Engineer: How does a nanobody grip a surface where charged side chains sit right beside exposed hydrophobic ones? Burying a charge is costly unless it finds a partner, while nonpolar groups need a close fit. That is the problem posed by this site on an Immunity protein 35 domain-containing protein from Flavobacteriales.

Target sequence: MLTDKEMLEIAERFIRRVVDKSIEPMLYDNIIKKPYGNIYSFNSKESILTGNFNKSLVGNAPFLVEKETGRVVGFGTSGSLEDYLEAYENGTFTSALDTYWYPDEDRFDYK

Starting nanobody: QLQLVESGGGLVQAGGSMRLSCAASGTISDLITGWHRQAPGKQRELVAIIHKRYYWYDDSVKGRFTISRDNTKNTVYLQMNSLKVEDTAVYYCAAQEQRPGGSPYVPPLYWGQGTQVTVSS

Backbone model:
């Protein structure tokens, strides 16, 4: 079982892995904590710190770091976070080829 | 009501260094805090920001200025090195809450009264 600190470290690695290298990403302070892991949101550091909306990222969906394994679950942008979490919790969440990220291997997968 | 009081300004020769301090009357650990400056006849401009482990610098000061914060003392610092005449300004400490994603920009809620920094050639 990972600690909040360990999950946060994985979340920080994830946003740097998926955001274009020319842009510095940053996690929002608001973390949704669940028994199975923590859900994070992010944007560009400049947009969060300075309020410069022209620097906002596009397609930066929230993601889950699973507490037991540290596996990252990328949610989509086409629905609400609440709908994605409900599907995850009910076992009906549908995944694409690159939905899951395994931080120890730096590997995206469908399961 | 959070109060911010700047100190450490004064006169310094170009190439010199100066450290500004901003003492807050309450907890700042969850706030976006930083420094702005206003030169005579110019608009106030953002210089540096710190929030938790994240920081940002205006391009004009990168590599020369370092922002830091001591949450136990509720104090924000600006270490200014390799000072130039164009750094001459009143420096203001500012603080604001992090806005939720997608919210419009809102100027900092709390401001200090400012401290003068004058860099002579």
């Amino acid at each position: 079982m990972l600690t909040d600190k360990e999950m946060l470290e994985i979340a920080e690695r994830f946003i740097r892995r998926v955001v274009d290298k020319s842009i510095e990403p940053m996690l929002y302070d608001n973390i949704i904590k669940k028994p199975y892991g923590n859900i994070y949101s992010f944007n560009s550091k400049e947009s969060i710190l300075t309020g410069n909306f022209n620097k906002s990222l596009v397609g930066n969906a929230p993601f889950l770091v699973e507490k037991e394994t540290g596996r990252v679950v990328g949610f989509g942008t086409s629905g609400s976070l609440e709908d994605y979490l409900e599907a995850y919790e009910n076992g009906t969440f549908t995944s694409a080829l690159d939905t899951y990220w395994y931080p120890d291997e730096d590997r995206f997968d469908y399961k | 009501q959070l109060q911010l009081v700047e100190s450490g300004g004064g006169l310094v020769q170009a190439g010199g260094s100066m450290r500004l301090s901003c003492a807050a009357s309450g907890t700042i650990s969850d706030l976006i805090t930083g420094w702005h400056r206003q030169a005579p006849g110019k608009q106030r401009e953002l210089v540096a920001i710190i929030h938790k482990r994240y920081y940002w610098y205006d391009d004009s000061v990168k590599g020369r200025f370092t922002i830091s914060r001591d949450n136990t003392k509720n104090t924000v610092y600006l270490q200014m090195n390799s000072l130039k005449v164009e750094d001459t300004a009143v420096y203001y400490c500012a603080a604001q809450e992090q806005r939720p994603g997608g919210s419009p920009y809102v100027p900092p809620l709390y401001w200090g009264q400012g401290t003068q920094v004058t860099v002579s050639s």

Analyst: The site spans helix, strand and loop residues. Every structure and outcome here comes from computation, with nothing measured. Numbering is sequential along each chain, not by an antibody scheme, and each design is built on and compared with the best so far, the baseline.

Engineer: In the binder's CDR2, Y55 makes a backbone hydrogen bond to target K45. In CDR3, Q98 rests against target Y28, D29 and I48 and hydrogen-bonds to the D29 backbone. What does Y55→Q/Q98→R do?

Analyst: It is predicted to impair binding severely, and no reliable complex emerges. The longer, charged arginine may not fit glutamine's place, though either mutation could be responsible.

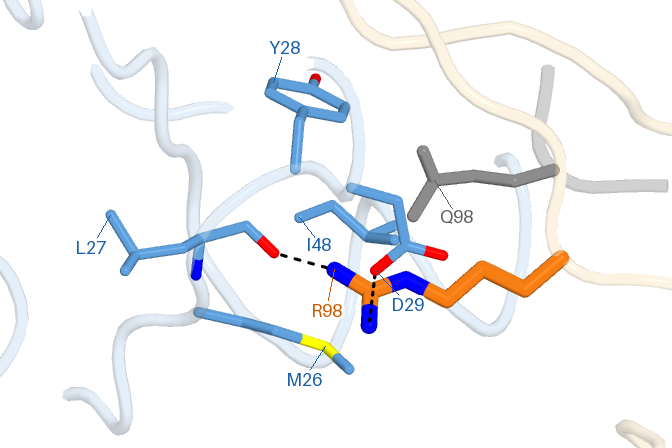
Binder Q98→R, with the old side chain gray, the new one orange, and target residues including Y28, D29 and I48 blue. Dashes in these pictures mark polar contacts in a single prediction; the discussion ignores those that don't recur across predictions.

Engineer: What about Y55→D/Q98→P, at the same positions?

Analyst: The modelled interaction is about unchanged, so the baseline stays. D55 keeps the backbone bond, while P98 touches only target D29 and loses the hydrogen bond. New hydrogen bonds may compensate: binder R99 reaches the backbone of target S47, and binder G101 makes a backbone bond to target N30.

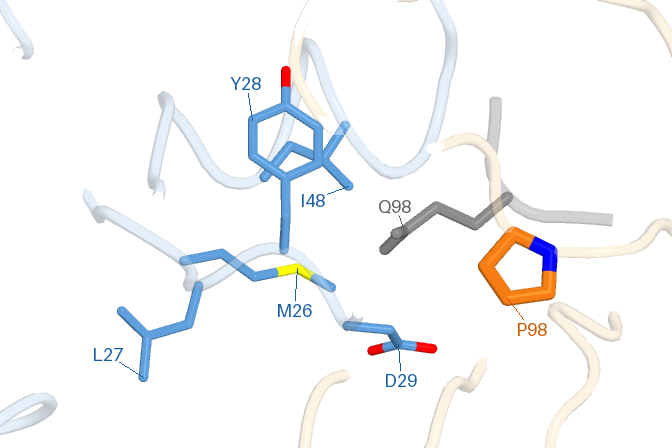
Binder Q98→P beside target Y28, D29 and I48.

Engineer: And Q98→Y alone, replacing the amide that meets target D29 with a phenol?

Analyst: The modelled interaction gets far weaker, with no dependable placement of the binder. This time position 98 is isolated, and the ring is probably too bulky or rigid for it.

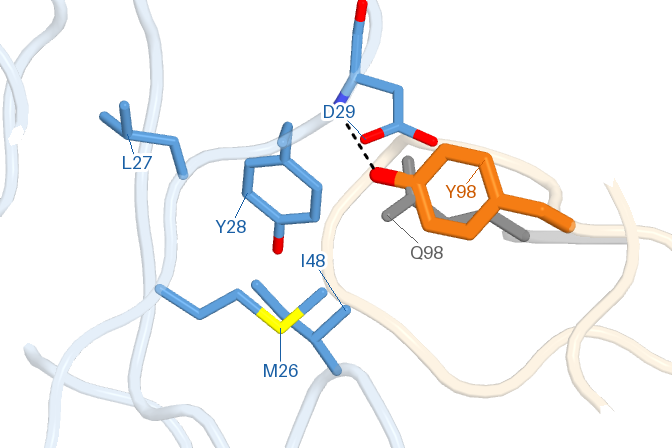
Binder Q98→Y near target Y28, D29 and I48.

Engineer: Binder I49, in CDR2, lies against L49 and T50 on a target helix. How does I49→Y fare?

Analyst: It is predicted to be very damaging. There is no trustworthy structure to inspect, but a large ring could plausibly hold the binder away from that helix.

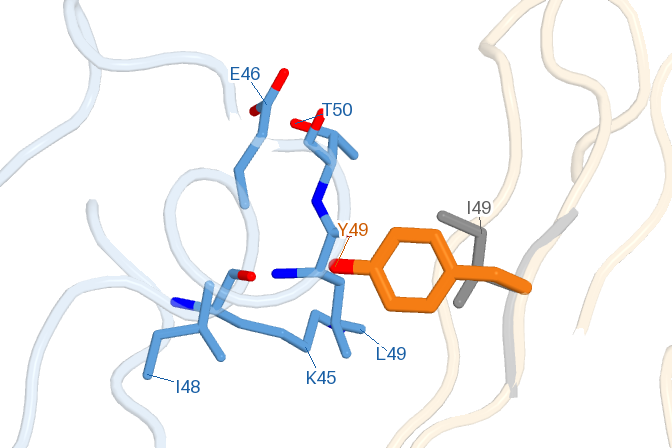
Binder I49→Y with target I48, L49 and T50.

Engineer: What happens with Y55→D by itself, at the backbone bond to target K45?

Analyst: It is predicted to improve binding, and D55 joins the baseline. The same bond persists, so the contacts don't explain the gain. A negative charge may suit the neighbourhood of that lysine. The result also suggests that proline at 98 offset this benefit earlier.

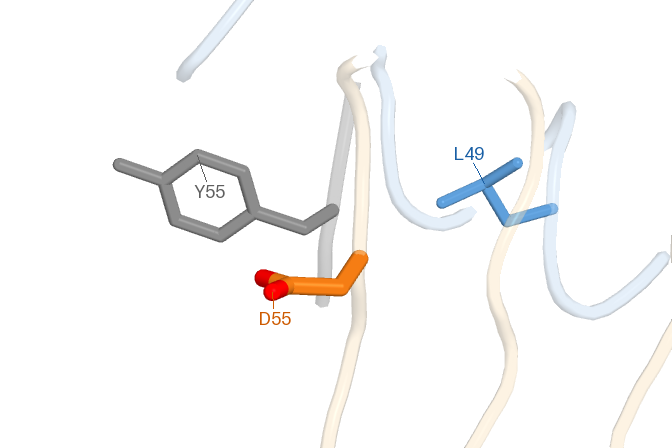
Binder Y55→D with target L49.

Engineer: Binder D30, in CDR1, only grazes target D29, while Q98 bonds to that residue's backbone. What of D30→N/Q98→A?

Analyst: Predicted binding falls sharply, and the binder's position becomes uncertain. Alanine cannot supply glutamine's reach or side-chain hydrogen bond, which is a plausible cause, but the mutations aren't separated.

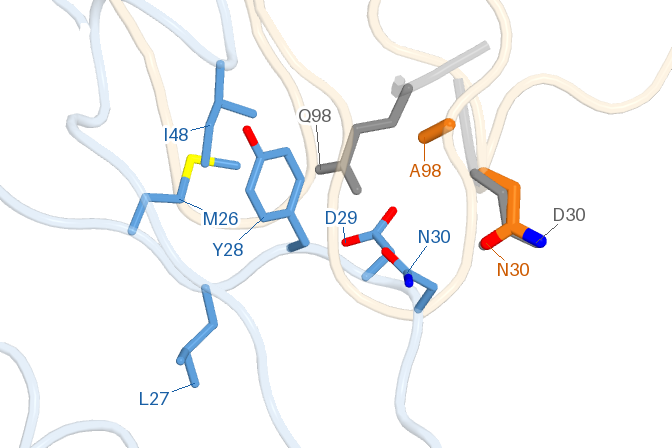
Binder D30→N/Q98→A around target Y28, D29, N30 and I48.

Engineer: In CDR2, R53 forms a salt bridge with target E12, close to the like charge of target R16. Binder I49 still meets target L49 and T50. How about I49→W/R53→S?

Analyst: The pair is predicted to impair binding greatly, leaving no credible arrangement. Tryptophan may crowd the helix, and serine cannot form the salt bridge. Either might be enough.

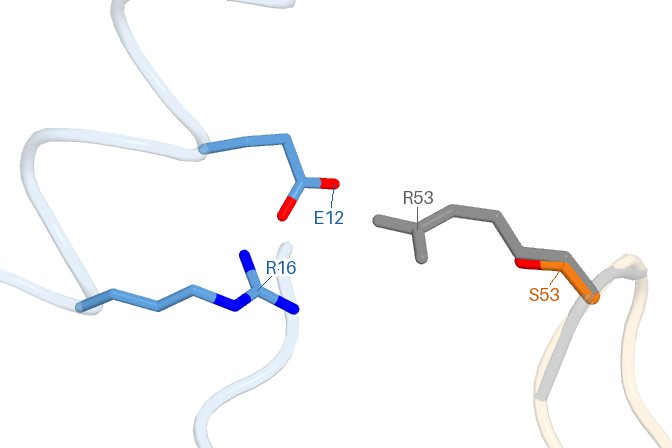
Binder R53→S facing target E12 and R16.

Engineer: Also in CDR2, H51 hydrogen-bonds to target D29 and touches target L49. Binder Y54 hydrogen-bonds to target E12 and leans on target M26 and K45. What follows from H51→Y/Y54→L?

Analyst: A much weaker modelled interaction, without a settled geometry. Tyrosine may be too long to reproduce histidine's bond, and leucine has no hydroxyl to offer the glutamate. Their shares of the loss are unknown.

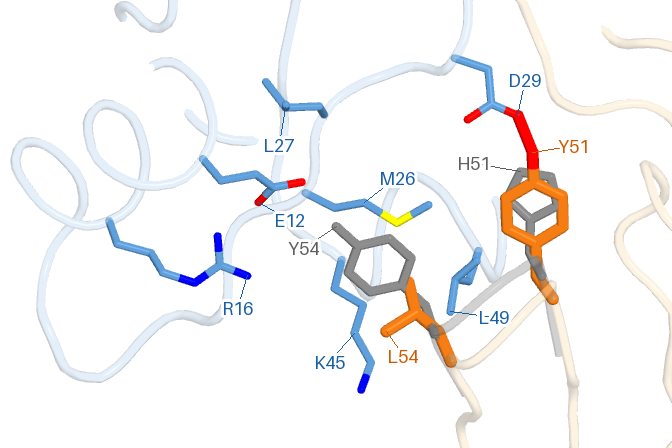
Binder H51→Y/Y54→L among target E12, M26, D29, K45 and L49.

Engineer: Binder R99, in CDR3, just brushes target Y28. What does R99→Y give?

Analyst: The modelled interaction gets weaker. Y99 now contacts target G51, which doesn't explain the decline. The ring may favor a less suitable loop shape, so a new contact need not be a benefit.

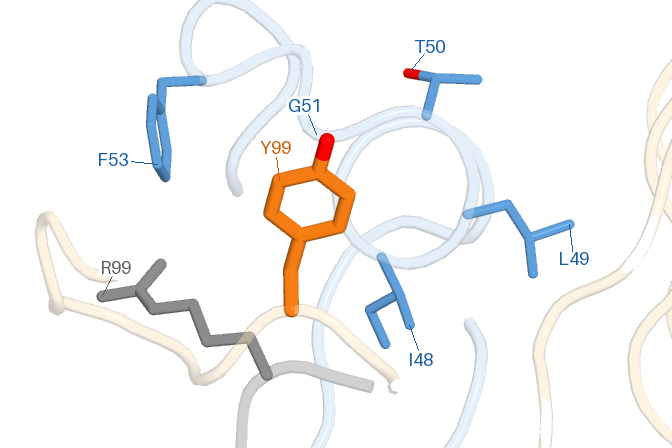
Binder R99→Y near target T50, G51 and F53.

Engineer: Back at binder H51 and Y54, the hydrogen-bond partners of target D29 and E12, what about H51→N/Y54→M?

Analyst: That is predicted to be highly damaging, and the complex cannot be modelled reliably. Asparagine can donate a hydrogen bond but may fall short, while methionine lacks both ring and hydroxyl. Both paired designs suggest that at least one of the original residues matters greatly.

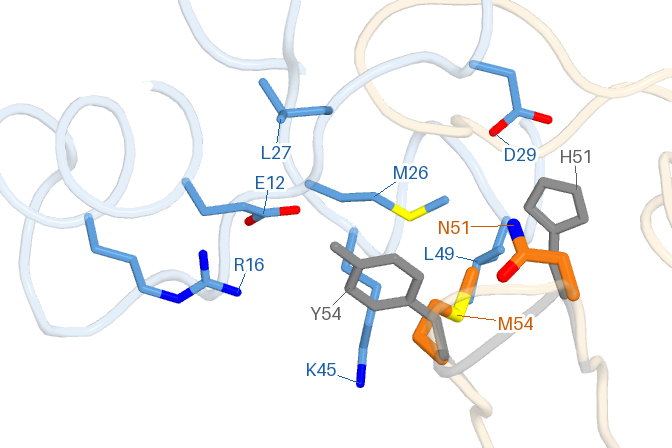
Binder H51→N/Y54→M with target E12, M26, D29 and K45.

Engineer: Binder K52 forms a salt bridge with target D29, as its neighbour R53 does with target E12. How does K52→E/R53→A come out?

Analyst: It is predicted to impair binding drastically, with no convincing docked structure. Neither replacement can pair with an acid, and glutamate would probably repel target D29, though the individual effects are unresolved.

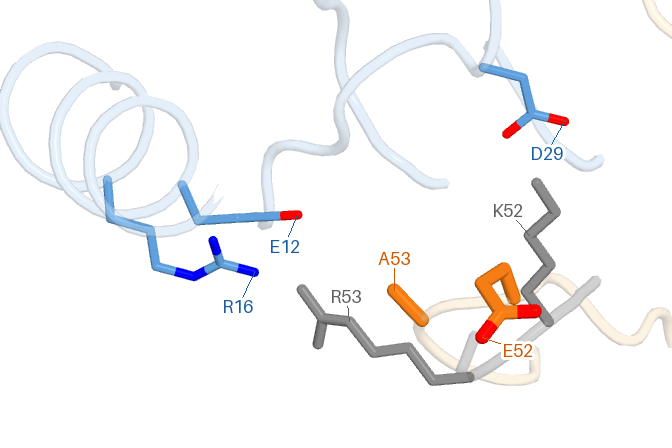
Binder K52→E/R53→A opposite target E12, R16 and D29.

Engineer: And R53→K, at the salt bridge to target E12?

Analyst: It is predicted to be tolerated, with no clear gain, so the baseline keeps arginine. Lysine preserves the bridge and likewise sits near target R16. A long, positive side chain appears sufficient here.

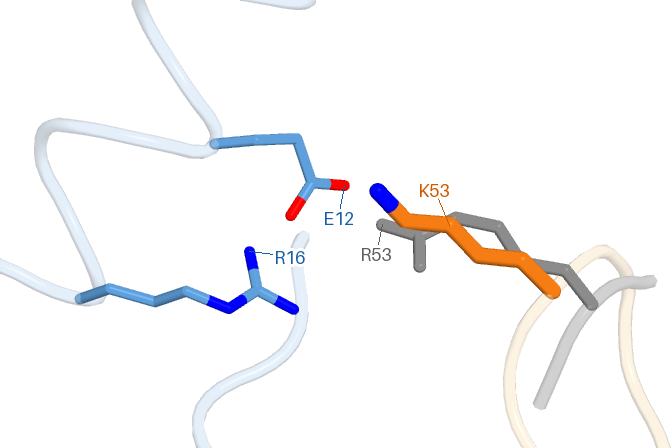
Binder R53→K beside target E12 and R16.

Engineer: Binder G101, in CDR3, has only glancing contact with target Y28 and N30, while binder I49 covers target L49 and T50. What does I49→R/G101→A do?

Analyst: The modelled interaction becomes far weaker, and no binding mode is well supported. Burying arginine's charge against a leucine could be costly, but this pair alone cannot assign the loss.

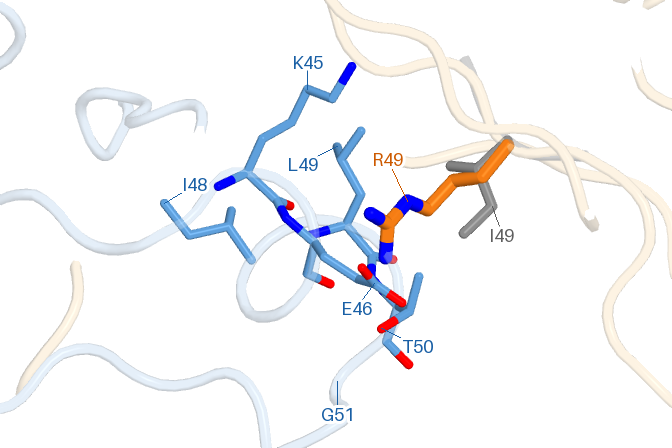
Binder I49→R with target E46, L49 and T50.

Engineer: What about I49→V, at that same contact with target L49 and T50?

Analyst: Predicted binding holds about level, and isoleucine stays. Valine keeps the contact with target L49 but gives up target T50. A compact aliphatic group against the leucine seems to be the main requirement.

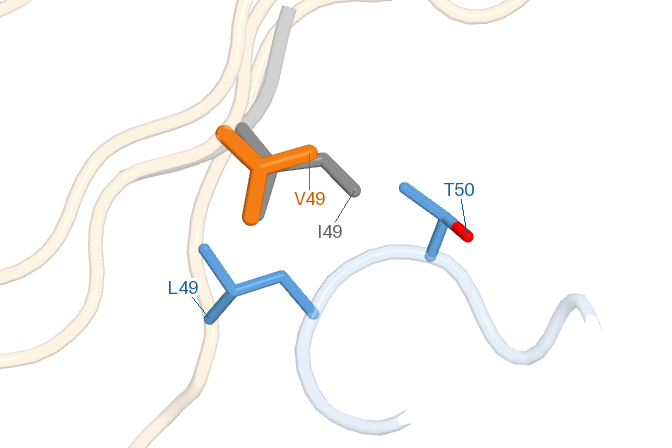
Binder I49→V next to target L49 and T50.

Engineer: Binder R53 pairs with target E12 but lies near the positive target R16. How does R53→F fare?

Analyst: It is predicted to be severely damaging, and the binder finds no reliable position. Since lysine is tolerated, the positive charge probably earns more from the glutamate than it loses to nearby repulsion.

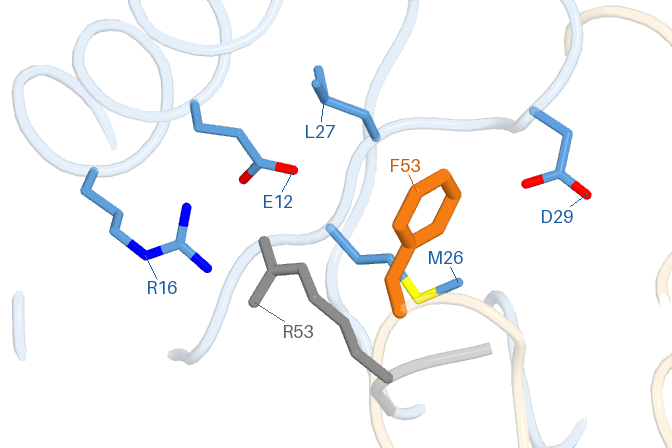
Binder R53→F near target E12, R16 and M26.

Engineer: In CDR3, R99 and G101 both skim target Y28, and G101 also skims target N30. What comes of R99→P/G101→A?

Analyst: The modelled interaction gets stronger, and both mutations enter the baseline alongside D55. A101 now rests on target Y28, while P99 still hardly reaches it. The added methyl may improve packing, and both residues may stiffen the loop, but neither can take sole credit. Alanine's presence here also points toward arginine as the trouble in I49→R/G101→A.

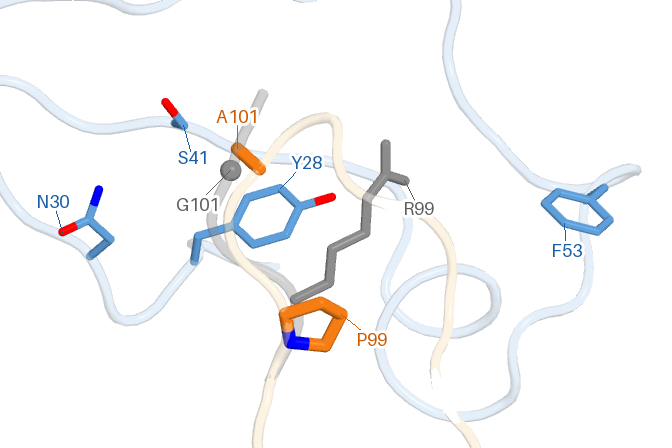
Binder R99→P/G101→A with target Y28, N30 and S41.

Engineer: Binder D55 holds the backbone bond to target K45. What does D55→M do?

Analyst: It is predicted to impair binding. The bond survives, so again the contacts offer no explanation. Aspartate outperforms both methionine and tyrosine in the predictions, consistent with a preference for a small, negative side chain.

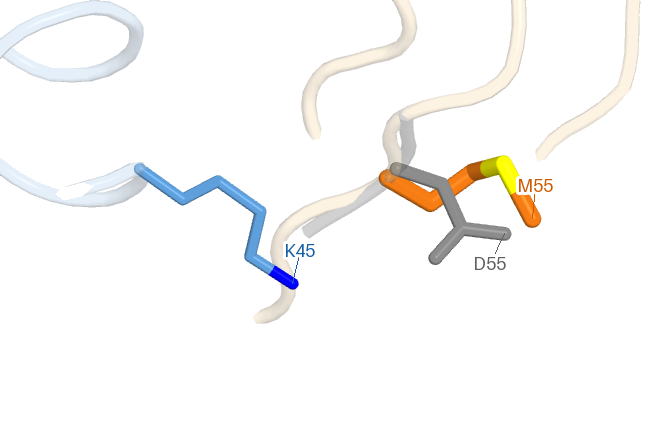
Binder D55→M beside target K45.

Engineer: Binder A101 sits on target Y28, and Y105, further along CDR3, lies over target T50 and G51. What about A101→P/Y105→P?

Analyst: The modelled interaction weakens. P101 touches target Y28, N30 and S41, and P105 touches target G51 and F53. Elsewhere, binder I32 loses its packing with target L49, as does binder R53 with target E12. The prolines may reshape the loop enough to shift the whole binder.

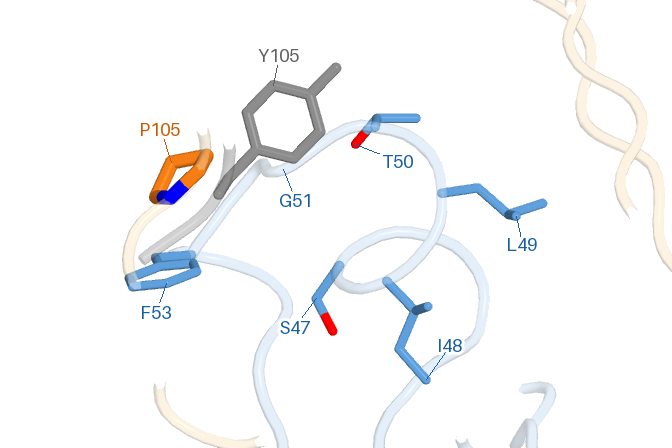
Binder Y105→P near target T50, G51 and F53.

Engineer: In this baseline, binder Y54 lies against target M26 and K45 and hydrogen-bonds to target E12 and the backbone of target L27. What is the result of Y54→R?

Analyst: It is predicted to impair binding heavily, with no well-defined complex. Arginine could in principle pair with the glutamate, so charge apparently cannot replace a ring that fills the space and positions a hydroxyl.

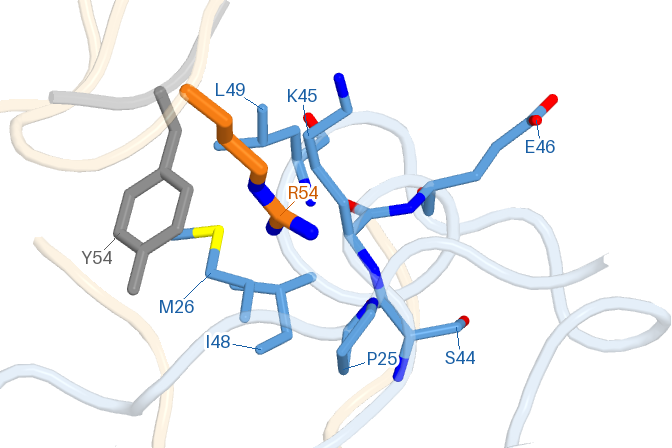
Binder Y54→R among target P25, M26, K45 and I48.

Engineer: Which design ranks best overall?

Analyst: The one carrying Y55→D/R99→P/G101→A. It is predicted to bind far better than the start, although confidence in its modelled interface is only moderate.

Its sequence: QLQLVESGGGLVQAGGSMRLSCAASGTISDLITGWHRQAPGKQRELVAIIHKRYDWYDDSVKGRFTISRDNTKNTVYLQMNSLKVEDTAVYYCAAQEQPPAGSPYVPPLYWGQGTQVTVSS

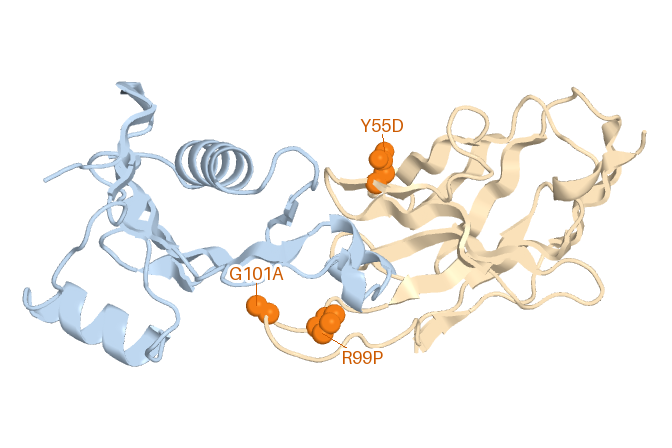
The whole final complex, with the target pale blue, the binder pale orange, and side chains that differ from the start as orange spheres.

Engineer: What does this target want from a binder?

Analyst: The predictions favor a CDR2 that complements the target's acids: H51 and K52 for target D29, arginine or lysine at 53 for target E12, and Y54 for both packing and hydrogen bonding. The case for 51 and 52 is less direct, since neither changes alone. At binder position 55, aspartate is preferred.

Against target L49 and T50, they favor a compact aliphatic residue at binder position 49, isoleucine or valine, with binder I32, L46, W56 and Y105 completing the contact. In CDR3, they favor Q98 reaching the backbone of target D29, and P99 together with A101 beside target Y28.

They disfavor bulky rings at binder positions 49 and 98, probably charge at 49, loss of the positive charge at 53, arginine at 54, tyrosine at 99, and paired prolines at 101 and 105. Extra CDR3 contacts are predicted to be advantageous only in some cases, and seem most useful when the existing polar pairings and helix packing stay intact.